# Substitutions in a minibinder against bacterial 8-oxo-dGTP diphosphatase

Target sequence: MFLTTLCYIEKDDCYLMLHRVKKENDLNHDKWIGVGGKFEAEEMPEECMMREVKEETGLTLTSYRARGVITFISNEWGTEYMHLFTADQFTGEITDCDEGELVWVPKKEIKDLKLWEGDKIFLRLLDECEEYFSLKLVYEGDTLVDKKLIIAGKEQKAE

Starting binder sequence: SELRADPAELEALREEMRRELPRARPKYKEVARLALEALDAIAANDRARLDATIERLRGVVTPQTLQRYSAFFEFLRQFM

In silico complex, binder last:
């Protein structure tokens, strides 16, 4: 069990997303993800998020919001608590990322990306819900097998 | 004698991970090292070493590392 962050950086109705595209001998995935990673010792969620964004993108965030917590349950990898953020102001310029390609993806095109099924849920929530949310996602392998959404102390339909 | 794998797929992943490891950023380097160790354990038919390596992976795997090394993790699933 461990703690991570995930941040979707916003500009011009786009999210900055990571997709690794290689021509040959590729270790990577065909799925898109935001910027994030594992907490280091004694970090607040915001400190982890800002460090990971700086390391991955070269950007320094100047305005961001905590959007929710995702409880990932995996039969393969155990339980992870992921702190979800959006950020709409930053300084600096994107540097090349050796983990893959950083791409500004229009928010209306997100539904067309190859994503984990659970990621589709919270990406929609980021666009449609202003309140802090708690989302549980249960995976068996790559298959989402259960989900639960709580907003303001009330269970909601997770779609 | 219970670690059966497609030899070509195993060697392709080992070769690619050997290229990745020296170039991996600090945040990916431990997962890359453990991935290569797991592949080496499979190649050596060493179940105890593989199981120990998988347990260490559980301590460091994140969505970002799963996404970065998805070909390895899909391959590894057959042994988990």

The target site comprised a strand surface (I33, G36, F72, E80), acidic helix residues (E52, E56) and loops bearing R20, L27 and W77. The 80-residue helical binder met it mainly through positions 16–28 and 57–80. All structures and binding effects described here were computed, and none was measured in a laboratory.

## Q64S + M80Y

Predicted binding held about steady with Q64S + M80Y. Binder Q64 had packed on target I33 and G36, whereas the shorter serine only grazed I33. At the binder's C terminus, Y80 hydrogen-bonded to target E76 but lost the methionine's contact with W77. Gains and losses may have offset each other, and the starting sequence remained the working design.

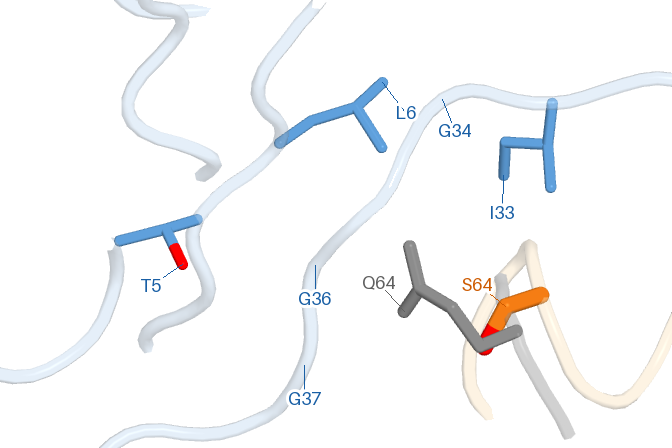
Q64S near target I33 and G36, with the old side chain gray, the new one orange and target residues blue. Here and below, any dashes link polar atoms that lie close in one sampled model; the text goes by what most predictions agree on, which may be fewer bonds.

## R25K + V61Y

With R25K + V61Y in place, the binder was predicted to bind far worse. Binder R25 had formed salt bridges with target E56 and E99 and a hydrogen bond to the E55 backbone, while V61 lay against target W77. Lysine keeps the charge but offers fewer hydrogen bonds, and tyrosine is much bulkier than valine. No reliable pose emerged to show which mattered.

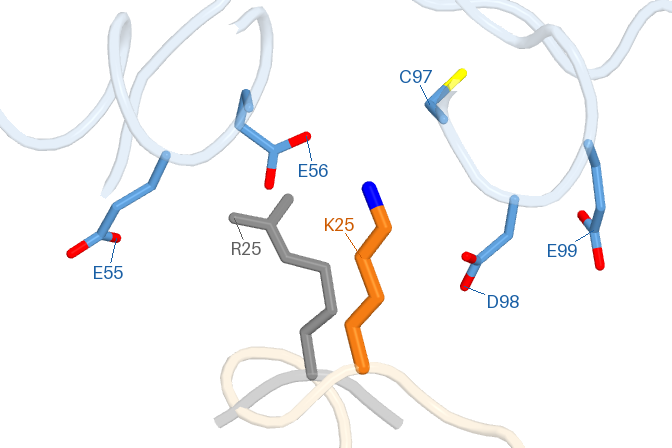
R25K beside target E55, E56, D98 and E99.

## E16D + R68E

The modelled effect of E16D + R68E was unfavorable. Binder E16 had packed on target N25 and L27, and R68 had hydrogen-bonded to the backbone of target D98. Reversing the charge near that acidic loop may have been costly, but the variant could not be placed with confidence.

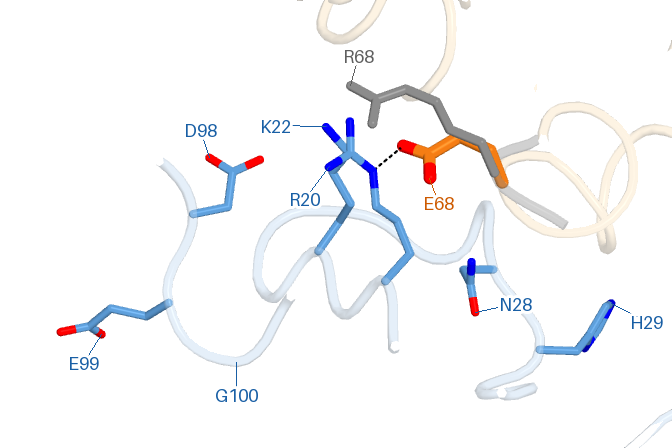
R68E near target R20, D98 and E99.

## A43G + Q64H

The A43G + Q64H form was predicted to outperform the working design and replaced it. Binder H64 kept the packing on target I33 and G36 and added hydrogen bonds to the G34 and G36 backbone, which glycine leaves accessible. Binder position 43 made no consistent contact before or after. Histidine was therefore the likelier contributor, although it was not tested alone.

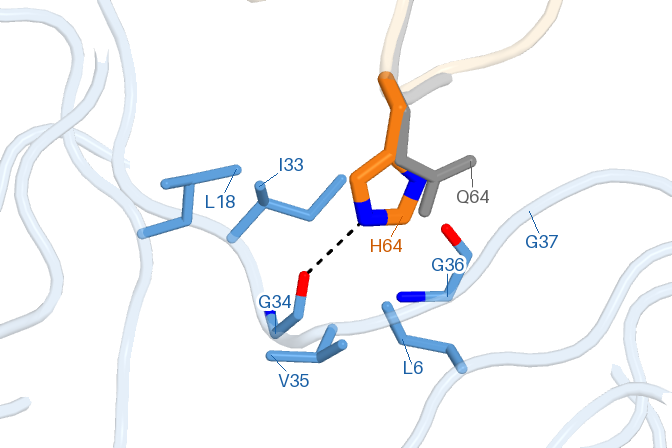
Q64H against target I33, G34 and G36.

## K27R + A71F

Recognition of the target was expected to deteriorate with K27R + A71F. Binder R27 preserved the lysine's salt bridges to target E52 and E56 and its hydrogen bond to the G36 backbone. Binder A71 had packed on target L27 and N28 and formed a backbone hydrogen bond to N28, but F71 held no stable contact. The ring may have fitted poorly against this loop.

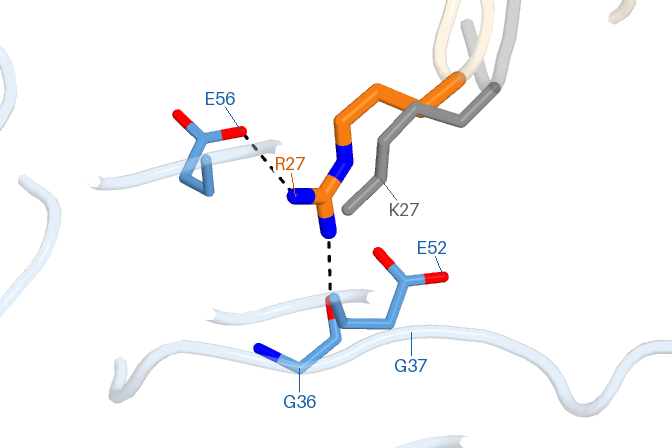
K27R among target G36, E52 and E56.

## R25F + L66N

Predicted binding worsened sharply with R25F + L66N, and no dependable pose was obtained. Binder R25 had paired with target E56 and D98, which phenylalanine cannot do. Binder L66 had packed on target W77, a surface less suited to polar asparagine. Either substitution could have caused the decline.

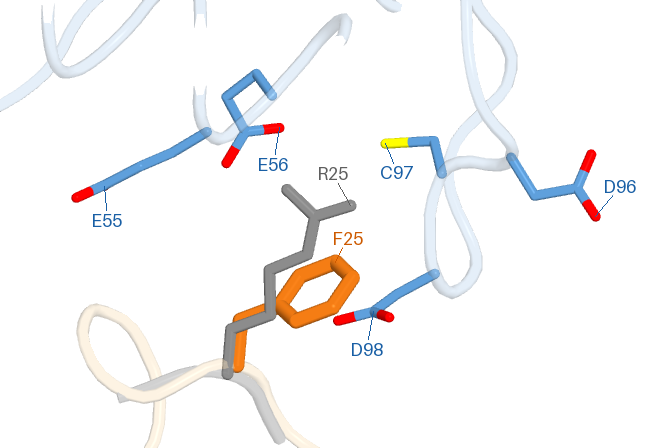
R25F near target E56 and D98, with the variant overlaid on the earlier design's pose.

## G59Y + P63I

With G59Y + P63I, the binder was predicted to bind far better, and both were carried forward. Binder P63 had packed only on target E80. I63 also reached F72 and M82 and formed a backbone hydrogen bond to E80, plausibly because it has the amide hydrogen that proline lacks. Binder Y59 merely brushed target F2 and lost the glycine's backbone bond to K38, while binder E16 gained a salt bridge to target K22. The contacts pointed to position 63 without isolating it.

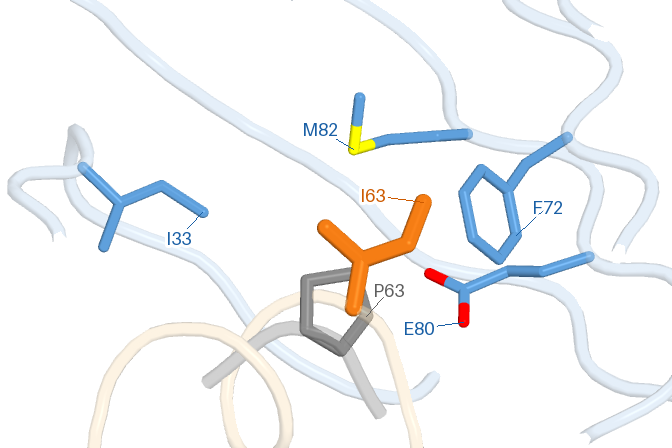
P63I beside target F72, E80 and M82.

## H64W + Q67F

The computed effect of H64W + Q67F was strongly unfavorable. Binder W64 touched more of the target, including T4, T5 and G37, but traded the histidine's hydrogen bond to G36 for one to G34. Binder F67 packed on target L18 and R20 but lost the glutamine's hydrogen bond to D119, its backbone bond to K31 and its contact with W116. The two rings may have displaced the helix from its polar partners.

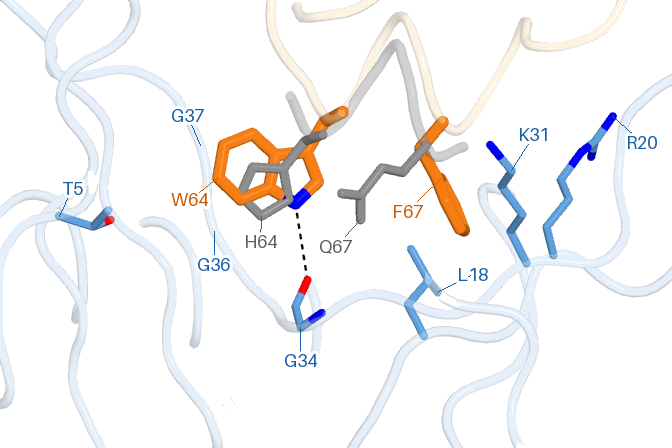
H64W + Q67F near target T5, L18, R20, K31 and G34.

## Y28E

The Y28E form was predicted to perform worse than the working design. Binder Y28 had only lightly touched target L18 and E56, and glutamate placed a negative charge beside E56. Binder H64 also lost its hydrogen bond to target G36. Repulsion was a plausible cause, though the tyrosine may also have supported the binder's fold.

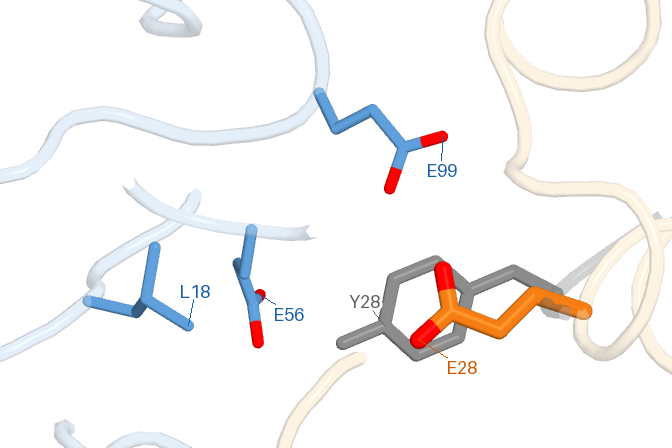
Y28E near target L18, E56 and E99.

## R19S + A71N

Recognition was expected to continue largely unaltered with R19S + A71N. Binder S19 gave up the arginine's salt bridge to target D26, but also its proximity to the like-charged K23. Binder N71 retained the alanine's packing on target H29 and backbone bond to D30, and added packing on D30. Neither substitution was kept.

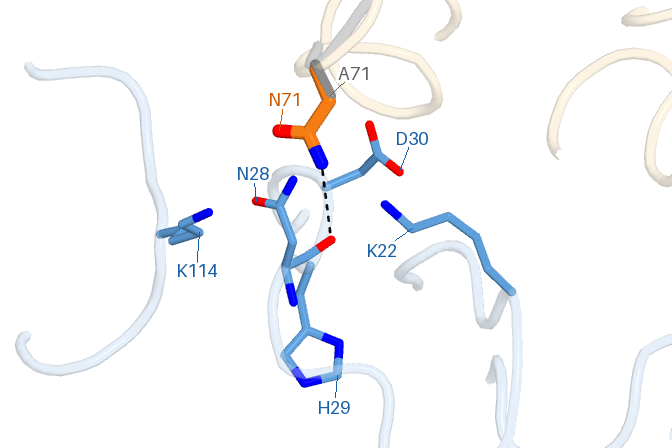
A71N beside target H29 and D30.

## I63Y

Predicted binding improved with I63Y, which entered the working design. The tyrosine kept the isoleucine's contacts with target F72 and M82 and its backbone bond to E80. It extended to target I33 and W116 and hydrogen-bonded to D119, as binder Q67 lost its own bond to that residue. A ring tipped with a hydroxyl appeared well suited to this hydrophobic pocket with an acidic edge.

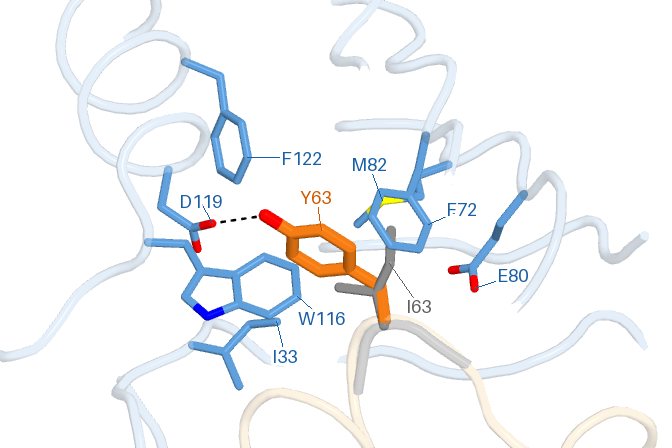
I63Y among target I33, F72, M82, W116 and D119.

## R68Y

With R68Y, the binder was predicted to bind about as well as before, and the substitution was not adopted. Binder R68 had formed a salt bridge with target E101 while lying against the like-charged R20. Tyrosine hydrogen-bonded to E101 and packed on L18 and R20, apparently an even exchange.

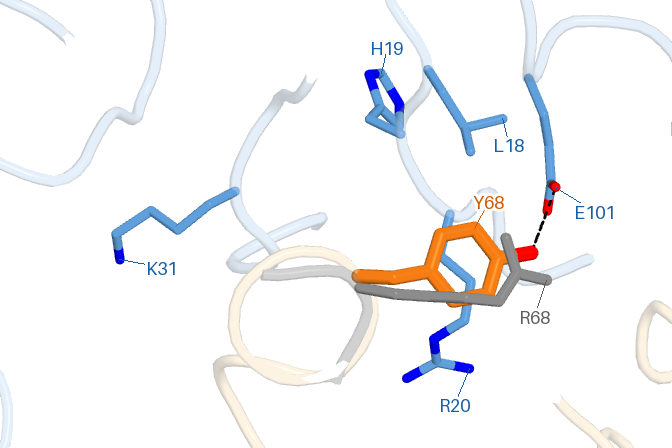
R68Y near target L18, R20 and E101.

## H64Q + E74R

H64Q + E74R had little modelled effect and was not retained. Binder Q64 still packed on target I33 and G36, but lost L6 and hydrogen-bonded to the G34 backbone instead of G36. Binder R74 replaced a like-charge approach to target D142 with a salt bridge, giving up the glutamate's bridge to K31. Either histidine was dispensable here, or the arginine compensated for its loss.

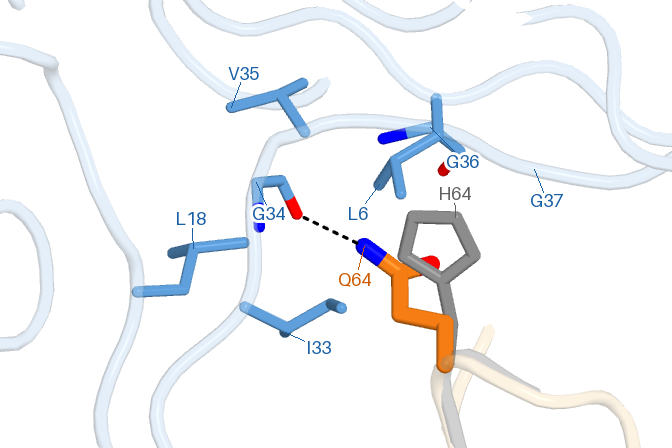
H64Q against target L6, I33, G34 and G36.

## K27F + L57A

The K27F + L57A form was predicted to perform far worse than the working design, and its placement was uncertain. Phenylalanine could not reproduce the salt bridges from binder K27 to target E52 and E56. Alanine removed most of the binder side chain that had packed on target W77. The two costs could not be separated.

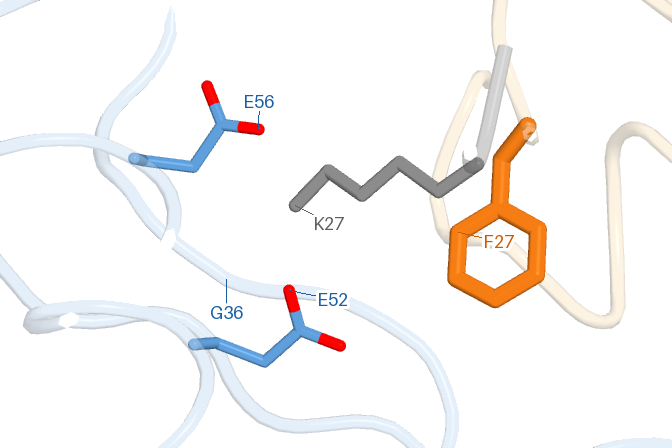
K27F near target G36, E52 and E56, with the variant overlaid on the earlier design's pose.

## R68I

Recognition was expected to remain similar with R68I, leaving the working design unchanged. Binder I68 lost the salt bridge to target E101 but packed on L18, R20 and I33. As with tyrosine, added packing and relief of repulsion from R20 may have balanced the loss.

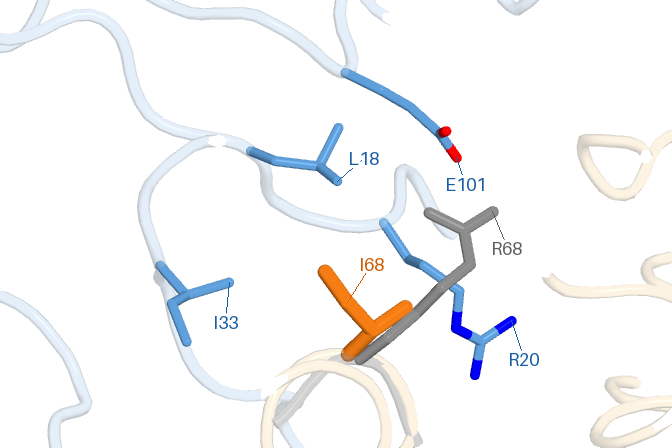
R68I near target L18, R20, I33 and E101.

## R68E + A71H

Predicted binding worsened with R68E + A71H, although binder E68 formed a salt bridge with target R20. The bridge from position 68 to target E101 disappeared, as did the one from binder E16 to R20. Binder H71 exchanged the alanine's backbone bond to target D30 for contacts with D26, L27 and H29, and the binder's first helix moved onto L27. This rearrangement may have outweighed the new charge pair.

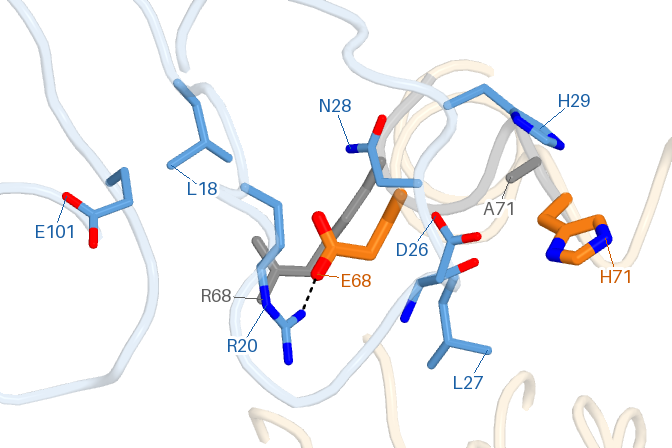
R68E + A71H near target R20, D26, L27, H29 and E101.

## Final design and the target's preferences

The best design carried A43G + G59Y + P63Y + Q64H. It had a confidently modelled interface and was predicted to bind far better than the starting sequence.

Final binder sequence: SELRADPAELEALREEMRRELPRARPKYKEVARLALEALDAIGANDRARLDATIERLRYVVTYHTLQRYSAFFEFLRQFM

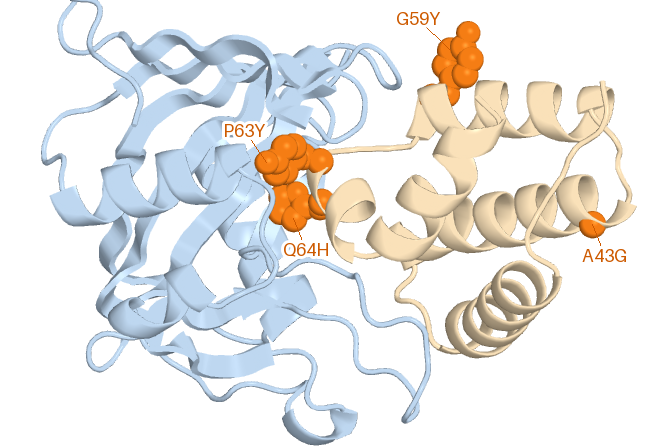
The final complex, with the target pale blue, the binder pale orange and side chains that differ from the start shown as orange spheres.

The predictions favored tyrosine at binder position 63, filling the pocket formed by target I33, F72, M82 and W116 and reaching D119. Next to it, they favored histidine or glutamine at 64 and glutamine at 67, which hydrogen-bonded to the target backbone. They also supported keeping binder R25 and K27 against the acidic patch around target E56, and aliphatic side chains at 57, 61 and 66 against target W77, although these were only altered in paired substitutions. Binder position 68 accepted arginine, tyrosine or isoleucine, and 71 accepted alanine or asparagine.

The predictions argued against glutamate at binder position 28, beside target E56. On the less direct evidence of paired substitutions, they also disfavored glutamate at 68, rings at 71, large aromatics at both 64 and 67, and phenylalanine in place of the positive charges at 25 and 27.